# Side-chain changes in a minibinder against the chaperone PapD

The surface that the binder covers on PapD, a chaperone protein from Achromobacter pulmonis, consists of an extended strand, the short helix that follows it and several neighbouring loops. The binder is a 65-residue miniprotein. Nothing here is measured: every structure and every effect on binding is a computed prediction.

Target sequence: MVRSGESPRGPRPRTKLFLRPAELAARGEAVPEQTLQARTDGHTLTLKNASPYYVTVLWLGTDRKQRLPGFDTPVMLAPRSEQTLKAVLPASAGQLMLGNVDDYGGLRMNRYRCEAGLCVFQERTGD

Starting binder sequence: MKIRNSAIEIPPPYSKDKQVYPINVKVDDDDKEYQVEVELVKGEPPKVYDENGNDISDKFEVIIQ

Co-folded model of the target and the binder:
């Protein structure tokens, strides 16, 4: 059975391989999203990853309904790094919803509380 | 003295019977990179070898996303 007409625009999949020191894994389940911070000046969004883990971000929005303007593709944050994104978070936003990938390929959704353009982890959510 | 995380993009894993990827890793406070090889074999756990061919898989966790 051939279904060639149903995937005419299938680009080559991007697969990431992470090589992580075993002593990090031995500390229990990694929750690097709890140390992420976001800063905005109203024009750009800077994500800071203070954890020793790579964090792949699949979702950025003020909610789960619509992505931030300018956030079109997943972003991988290196350990102990900052990355400035084109994504636009309104300076008046009170929250940021951030979705990251867990070690099993699943999406974790997280709410960050924003005050004066600085967003810090508040809680993991189901929605 | 701590080994740092490394990440690379690879073709779809297990598309061949055996895939081998050289990966450069850094140790804290050292600008030099050390090369290891990650070996993916269908039906087997990932293996990691040092530059001398020693199996050092127990020093790493291999995560594929």
């Amino acid at each position: 059975m051939v279904r060639s007409g149903e995937s005419p625009r299938g680009p080559r999949p991007r697969t990431k391989l992470f090589l992580r020191p075993a002593e990090l894994a031995a500390r229990g389940e990694a929750v690097p999203e709890q140390t992420l911070q976001a800063r905005t000046d109203g024009h750009t969004l800077t994500l800071k990853n203070a954890s020793p883990y790579y964090v792949t971000v699949l979702w950025l929005g003020t909610d789960r309904k619509q992505r931030l303007p300018g956030f079109d593709t997943p972003v991988m944050l290196a350990p102990r790094s900052e990355q400035t994104l084109k994504a636009v978070l309104p300076a008046s936003a009170g929250q940021l919803m951030l979705g990251n990938v867990d070690d099993y390929g699943g999406l974790r959704m997280n709410r960050y509380r924003c005050e004066a353009g600085l967003c810090v982890f508040q809680e993991r959510t189901g929605d | 003295m701590k080994i740092r995380n490394s990440a690379i993009e690879i073709p779809p894993p297990y598309s061949k019977d055996k895939q081998v990827y050289p990966i450069n890793v850094k140790v804290d406070d050292d600008d030099k990179e050390y090369q290891v090889e990650v070996e993916l074999v269908k039906g087997e756990p990932p293996k990691v070898y040092d530059e001398n061919g020693n199996d050092i898989s127990d020093k790493f966790e291999v995560i594929i996303q």

In the starting design, the binder strands around Ser6 and Ile63 run along either side of the target strand containing Thr15 to Arg20 and pair with it through backbone hydrogen bonds. Each candidate changes only the binder, and is built from and compared with the best design so far.

## The paired strands and their surroundings

The first candidate combines p.Arg4Gly and p.Ile8Val. Binder Arg4 only grazes target Leu19 and Pro21, while binder Ile8 pairs with the backbone of target Leu17 and rests against that residue. With both changes, binding is expected to stay about level with the starting design. Val8 keeps the contacts of isoleucine, as suits a similar branched side chain, and Gly4 remains marginal, although binder Ile3 slips off target Pro21. The starting design is retained.

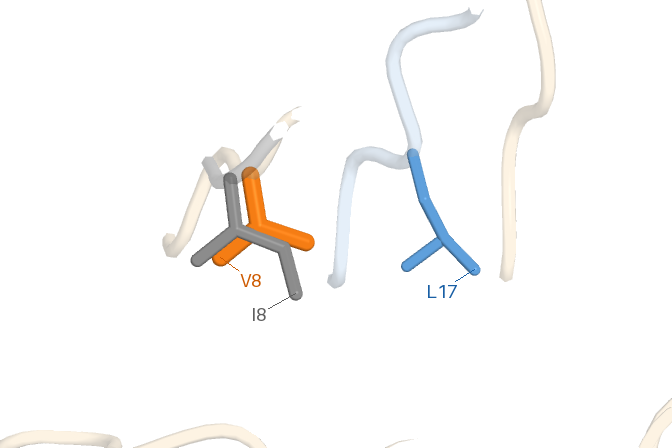
The change p.Ile8Val beside target Leu17, with the old side chain in gray, the new one in orange and the target in blue. Each close-up shows one of several predicted models, with close polar atoms joined by dashes; the text goes by what most predictions agree on, which may be fewer bonds.

Next, p.Phe60Arg replaces a binder ring that lies against target Leu19. On this prediction, the change would make binding much weaker. The complex can no longer be modelled with confidence, plausibly because a flexible, charged side chain is a poor substitute for a flat ring beside leucine.

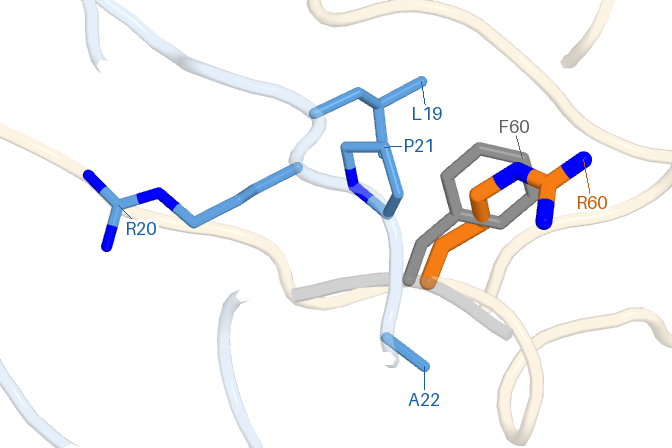
The change p.Phe60Arg with target Leu19, Arg20, Pro21 and Ala22.

The changes p.Lys2Arg and p.Val25Trp affect binder residues that brush target Glu23 and Leu19, respectively. This candidate is predicted to underperform the best design so far. Arg2 stays peripheral, Trp25 finds no lasting partner on the target, and binder Val38 loses contact with target Leu19. The bulky tryptophan may disturb that region, though its effect is not isolated.

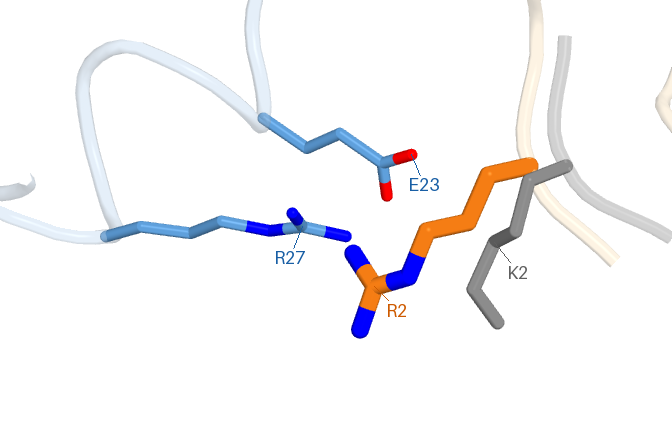
The change p.Lys2Arg near target Glu23 and Arg27.

Another candidate carries p.Ala7Ile, p.Glu61Lys and p.Ile64Val. Binder Ala7 sits against target Phe18 and Tyr54, and binder Ile64 skims the target strand. Binder Glu61 forms a backbone hydrogen bond and a salt bridge with target Arg20, touches target Ala25 and lies near the like charge of target Asp103. Together, the changes hurt predicted binding. No dependable placement emerges, so repulsion between binder Lys61 and target Arg20 is only one possible cause.

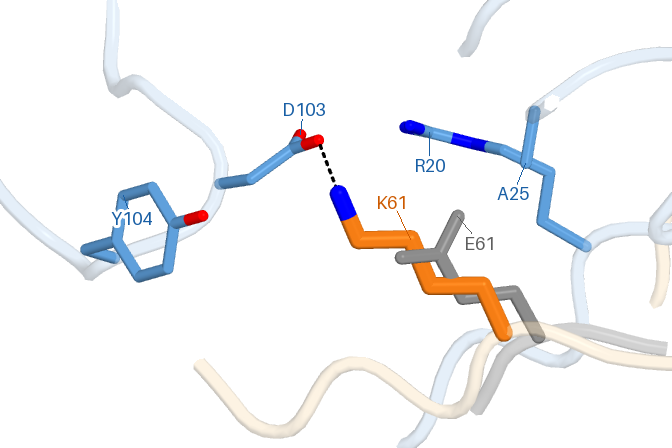
The change p.Glu61Lys with target Arg20, Ala25, Asp103 and Tyr104.

## The chain ends and strand faces

The single change p.Ile3Phe alters a binder loop residue that leans on target Pro21. As a result, predicted affinity increases, and this becomes the best design so far. Phe3 itself makes only slight contact with the proline, while binder Ile64 now settles against target Leu17. The local contacts do not explain the gain.

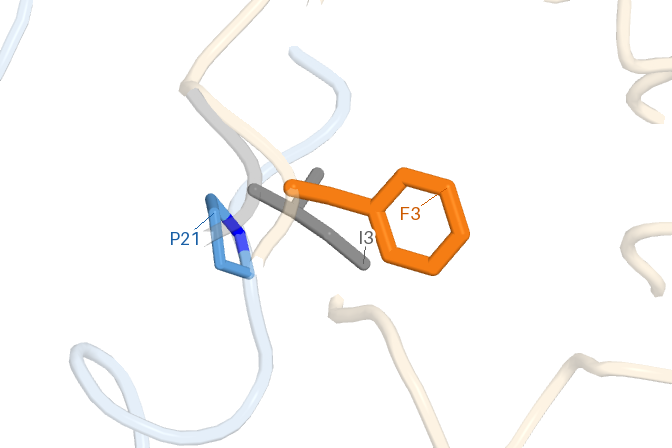
The change p.Ile3Phe beside target Pro21.

The pair p.Asn5Ile and p.Gln65Ile replaces amides at opposite ends of the binder. Asn5 touches target Pro21 and Tyr54 and hydrogen-bonds to the backbone of target Pro52. Binder Gln65 pairs with target Lys16, touches target Phe18 and Val101, and bonds to the backbone of target Asp102. Once both changes are considered, binding is expected to fall sharply. The binding arrangement becomes uncertain, perhaps because isoleucine side chains cannot form hydrogen bonds at either site.

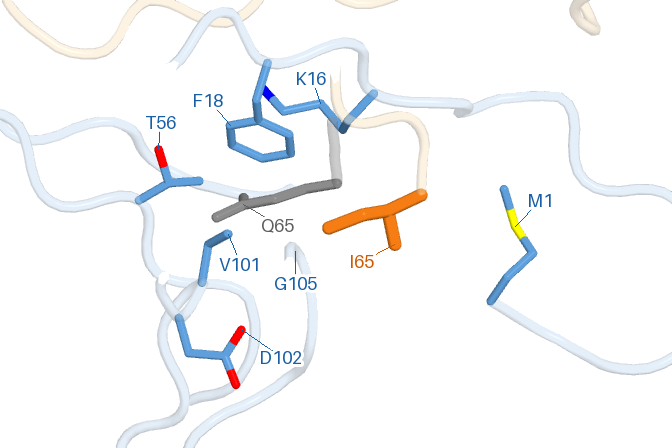
The change p.Gln65Ile among target residues including Lys16, Phe18, Val101 and Asp102.

The following candidate has p.Ile10Lys, p.Phe60Val and p.Gln65Leu. Binder Ile10 pairs with target Thr15 and covers it and target Leu17, binder Phe60 meets target Leu19, and binder Gln65 reaches from target Lys16 to Asp102. On this prediction, the set would make binding far weaker. No reliable complex results. Adding a charge beside leucine, removing a ring and losing an amide could each contribute.

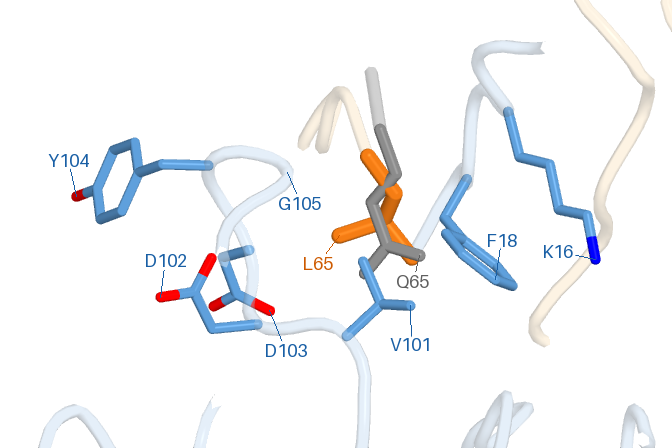
The change p.Gln65Leu among target residues including Lys16, Phe18, Val101 and Asp102.

The changes p.Ala7Ser, p.Glu61Asp and p.Val62His act on both paired strands of the binder. Ala7 faces target Phe18 and Tyr54, binder Glu61 holds its salt bridge with target Arg20, and binder Val62 touches target Leu17. This candidate is expected to fall far short of the best design so far. Its position on the target is unresolved. Serine and histidine bring polar groups to largely nonpolar surfaces, and aspartate has less reach than glutamate, so several explanations remain open.

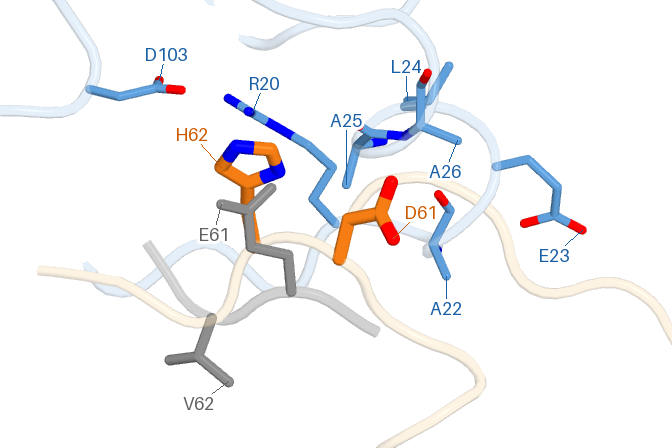
The changes p.Glu61Asp and p.Val62His, laid onto the earlier design's pose, near target residues including Arg20, Ala25 and Asp103.

## Around target Leu19 and Tyr54

With p.Phe60Gln, the binder ring against target Leu19 gives way to a neutral amide. Evaluated alone, the change lowers predicted binding. Gln60 still touches the leucine, which gains binder Val48 as a neighbour but loses binder Val38. Binder Glu61 shifts from target Ala25 toward Arg20, and binder Asn5 leaves target Pro21. The ring therefore seems to organize the surrounding contacts in a way that glutamine does not.

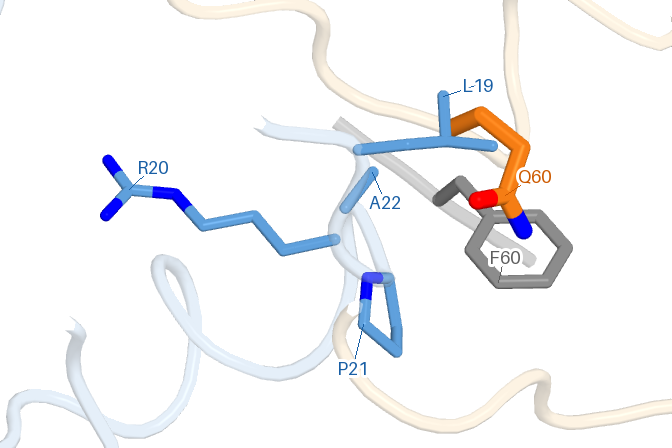
The change p.Phe60Gln with target Leu19, Arg20, Pro21 and Ala22.

The combination of p.Ala7Gly and p.Phe60Ile removes the binder methyl group facing target Phe18 and Tyr54 and swaps the ring at target Leu19 for a branched chain. As a result, computed affinity drops steeply. The model gives no trustworthy placement. Glycine may loosen its strand and isoleucine may fit poorly, but the two effects cannot be separated.

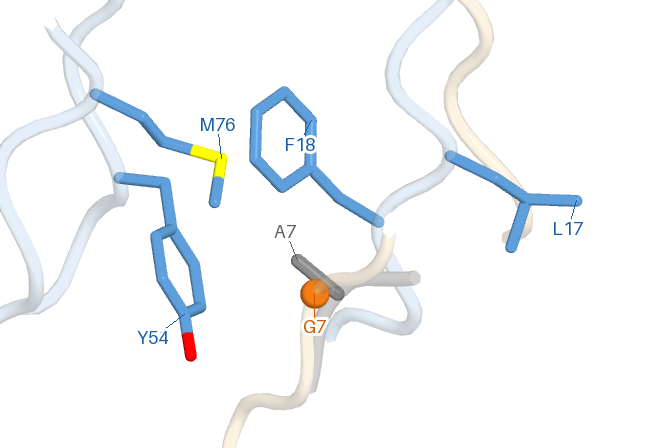
The change p.Ala7Gly with target Leu17, Phe18, Tyr54 and Met76.

A further candidate joins p.Lys2His, p.Val36Pro and p.Phe60Asn. Binder Lys2 and Val36 lie at the fringes of target Glu23 and Leu19, respectively, while binder Phe60 contacts that leucine directly. With this set, binding is expected to decrease greatly. Again the complex is poorly defined. Besides the loss of the ring, proline may disrupt a binder strand because it lacks a backbone amide hydrogen.

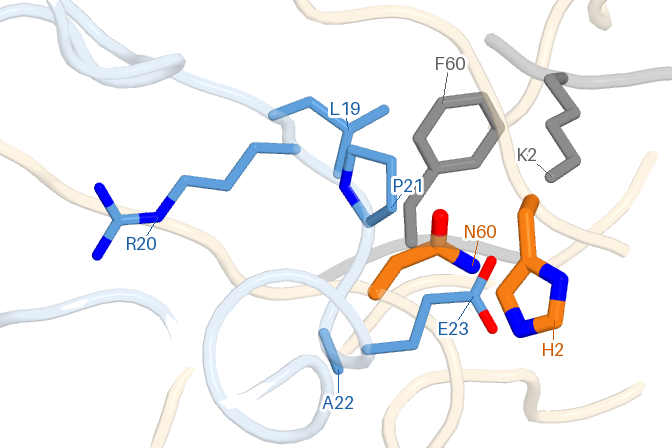
The changes p.Phe60Asn and p.Lys2His along target Leu19 to Glu23.

The changes p.Asn5Glu and p.Ala7Phe both border target Tyr54. Binder Asn5 also contacts target Pro21 and Pro52, and binder Ala7 also contacts target Phe18. On this prediction, the pair would make binding much stronger, and it becomes the best design so far.

Binder Glu5 forms a salt bridge with target Arg20, hydrogen-bonds to the backbones of target Pro52 and Tyr54, and lies against target Phe18, Tyr53 and Tyr54. Binder Phe7 spreads across target Lys16, Phe18, Tyr54 and Met76. Nearby, binder Arg4 meets target Pro79 and Arg80, and binder Asp28 forms a salt bridge with that arginine. Binder Glu61 gives up its salt bridge and its contact with target Ala25, and binder Ile63 leaves the side of target Phe18. The gain probably reflects a better-filled aromatic patch and a new partner for target Arg20, though neither change can be credited alone.

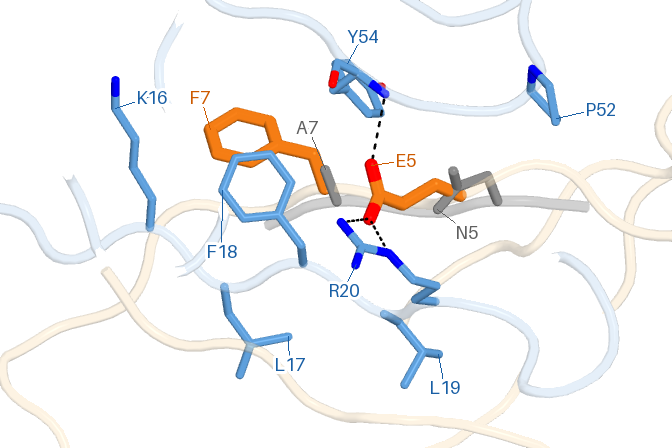
The changes p.Asn5Glu and p.Ala7Phe among target residues including Lys16, Phe18, Arg20, Pro52 and Tyr54.

## Beside target Arg20

The next candidate carries p.Ile8Thr, p.Glu61Pro and p.Ile63Val. These binder positions pair with the backbones of target Leu17, Arg20 and Phe18, respectively; Ile8 also rests on the leucine and Ile63 on the arginine. The candidate is predicted to roughly match the best design so far, and it is not carried forward. All those contacts survive, and binder Pro61 reaches target Ala22. However, binder Gln65 loses its bond to target Asp102, and binder Arg4 approaches the like charge of target Arg80. Preserved strand pairing may explain the tolerance.

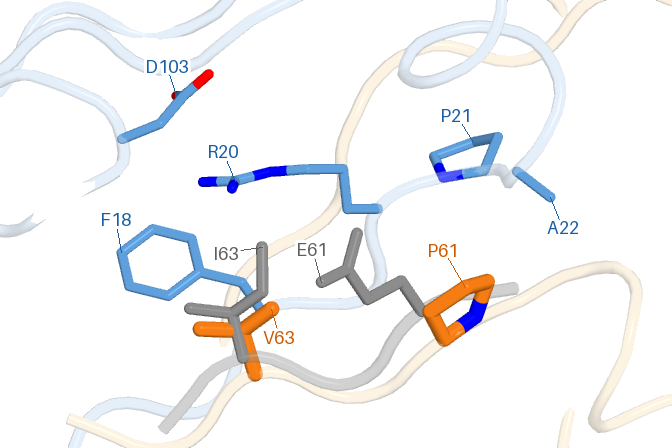
The changes p.Ile63Val and p.Glu61Pro with target Phe18, Arg20, Pro21, Ala22 and Asp103.

The pair p.Glu5Asp and p.Glu61Ser shortens the binder residue linking target Arg20 to the Tyr54 loop, along with the one that pairs with the arginine's backbone. Predicted binding suffers badly. Binder Asp5 keeps the salt bridge but loses target Phe18 and the backbone bond to target Pro52, while binder Ser61 retains its pairing. Binder Arg4 and Ile8 also lose packing against target Pro79 and Leu17. Length may thus matter as well as charge at position 5, although serine could share the blame.

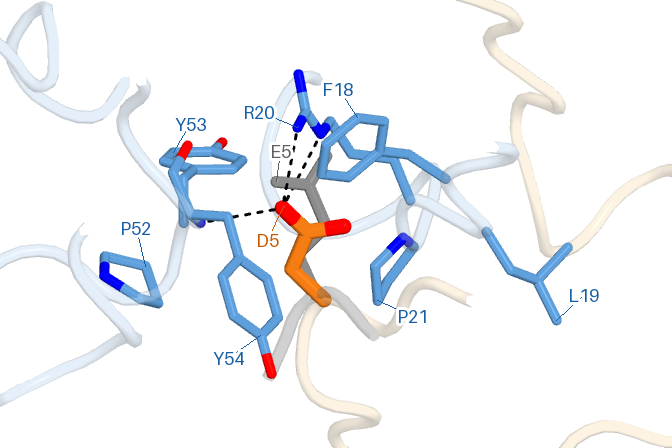
The change p.Glu5Asp among target residues including Phe18, Arg20, Pro52, Tyr53 and Tyr54.

On its own, p.Glu61Val replaces a binder residue whose remaining contact is the backbone bond to target Arg20. As a result, predicted affinity decreases. Val61 keeps that bond and adds contact with target Ala25, while binder Arg4 comes close to target Arg80. Repulsion between these arginines may contribute, but it also appears in the neutral candidate containing Pro61, so the cause is unclear.

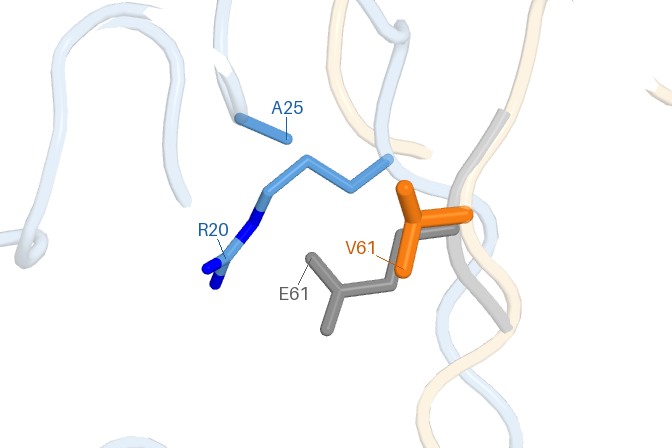
The change p.Glu61Val with target Arg20 and Ala25.

## The supporting strands and outer positions

Another set comprises p.Ser6Gln, p.Ile10Val and p.Ile23Phe. Binder Ser6 pairs with target Leu19, binder Ile10 contacts target Thr15 and Leu17, and binder Ile23 abuts target Leu19. Once these changes are considered, binding is expected to decrease. Gln6 and Val10 preserve the earlier contacts, and Phe23 extends to target Leu17. Binder Phe3 gains contacts with target Glu23 and Arg80, while binder Arg4 leaves the latter. The larger ring might crowd the leucines, but the contacts offer no clear explanation.

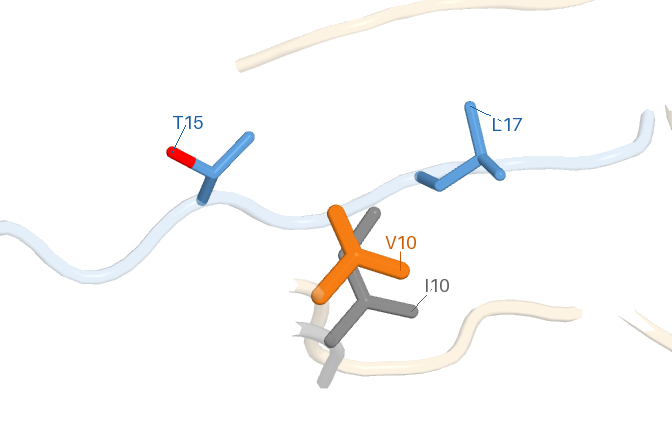
The change p.Ile10Val with target Thr15 and Leu17.

The changes p.Asp17Lys and p.Asn24Thr involve binder residues that have no persistent contact with the target. On this prediction, they would make binding stronger, giving a new best design so far. Neither new residue engages the target, but binder Lys2 now touches target Glu23 and the backbone of binder Phe3 hydrogen-bonds to it. Any benefit is presumably indirect, perhaps through overall charge or threonine's preference for strands.

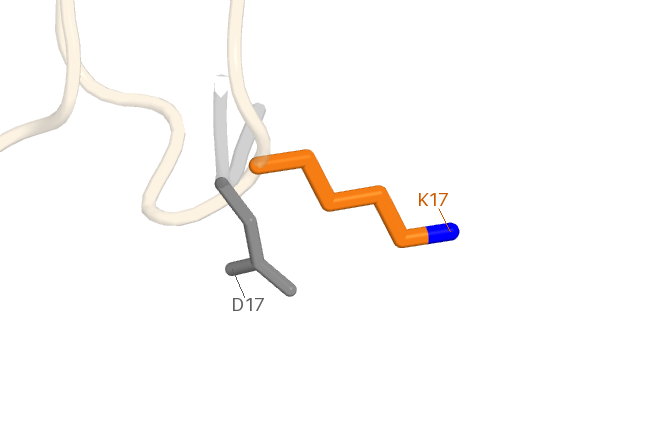
The change p.Asp17Lys, with no target residue close enough to be drawn.

The next candidate combines p.Glu9His, p.Ile23Val and p.Glu61Val. Binder Glu9 by now only skirts target Arg14 and Thr15, binder Ile23 touches target Leu19, and binder Glu61 pairs with target Arg20. This candidate is predicted to outbind the best design so far, and it takes that place. Binder His9 lies against target Arg14, binder Val23 keeps target Leu19 and binder Val61 adds target Ala25, while binder Gln65 loses target Phe18. Because p.Glu61Val alone was unfavorable in an earlier design, the gain probably depends on its companions or on the altered background.

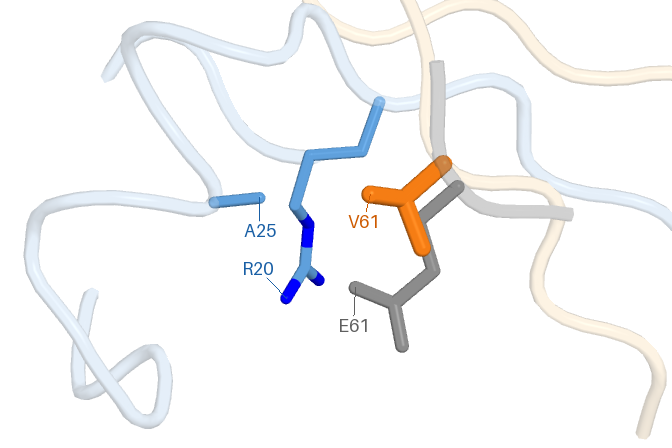
The change p.Glu61Val with target Arg20 and Ala25.

The changes p.Val23Ile, p.Leu40Trp and p.Phe60Leu reshape the binder around the target's strand leucines. Binder Val23 contacts target Leu19, binder Leu40 grazes target Leu17, and binder Phe60 now spans target Leu19, Arg20 and Pro21. Together they severely reduce predicted binding, and the previous design stands. Binder Trp40 reaches target Thr15 and Leu17, Ile23 retains its contact, and Leu60 no longer touches target Arg20. Binder Phe3 and Arg4 find new partners, but binder Ile10 loses packing against target Thr15 and binder Glu5 leaves target Phe18. Crowding by tryptophan and loss of the Phe60 ring are both plausible causes.

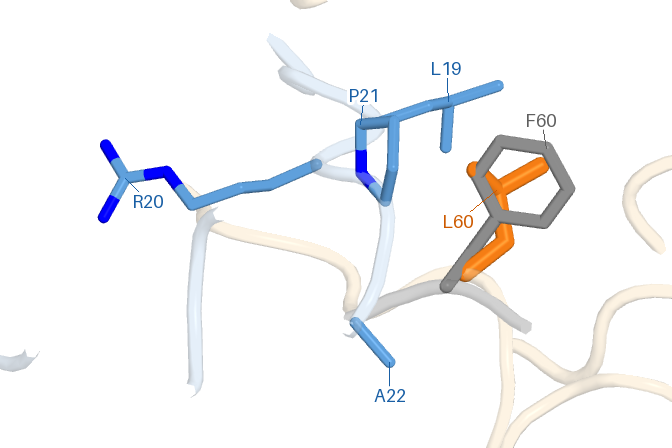
The change p.Phe60Leu with target Leu19, Arg20, Pro21 and Ala22.

## The complete interface

The best design overall carries p.Ile3Phe, p.Asn5Glu, p.Ala7Phe, p.Glu9His, p.Asp17Lys, p.Ile23Val, p.Asn24Thr and p.Glu61Val. Its interface is modelled with confidence, and its predicted binding is far stronger than that of the starting design.

Final binder sequence: MKFRESFIHIPPPYSKKKQVYPVTVKVDDDDKEYQVEVELVKGEPPKVYDENGNDISDKFVVIIQ

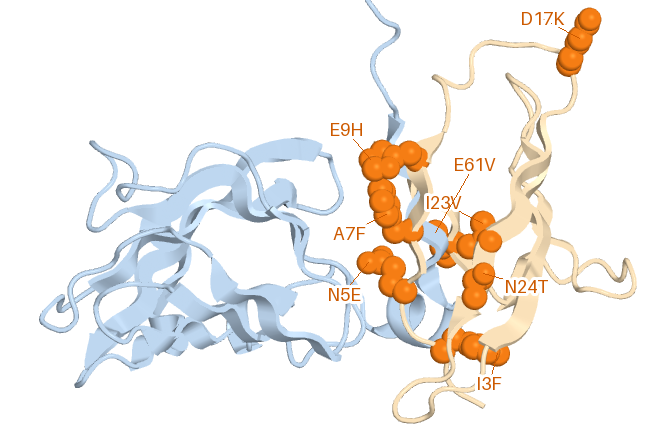
The whole final complex, with the target in pale blue, the binder in pale orange and the side chains that differ from the start as orange spheres.

The predictions favor a binder that pairs with both edges of the target strand, through binder positions 6, 8 and 10 on one side and 61, 63 and 65 on the other. Target Leu17 and Leu19 suit modest nonpolar side chains at binder positions 8, 10, 23, 38 and 62, together with phenylalanine at 60. Every candidate that replaces this ring fares worse, including those with aliphatic substitutes, although only arginine and glutamine are tested alone.

The largest predicted gain comes from binder Glu5 and Phe7 together: an acid long enough to link target Arg20 with the Tyr54 loop, and a ring covering target Phe18, Tyr54 and Met76. Phenylalanine is also favored over isoleucine at binder position 3. Binder positions 8 and 63 appear to tolerate smaller branched residues, while the preference at 61 depends on context.

On the weaker evidence of combined changes, the predictions favor keeping a hydrogen-bonding side chain at binder position 65. They also favor avoiding aspartate at 5, bulky rings at 23, 25 and 40, charged or polar groups at 10 and 62, and glycine at 7 or proline at 36.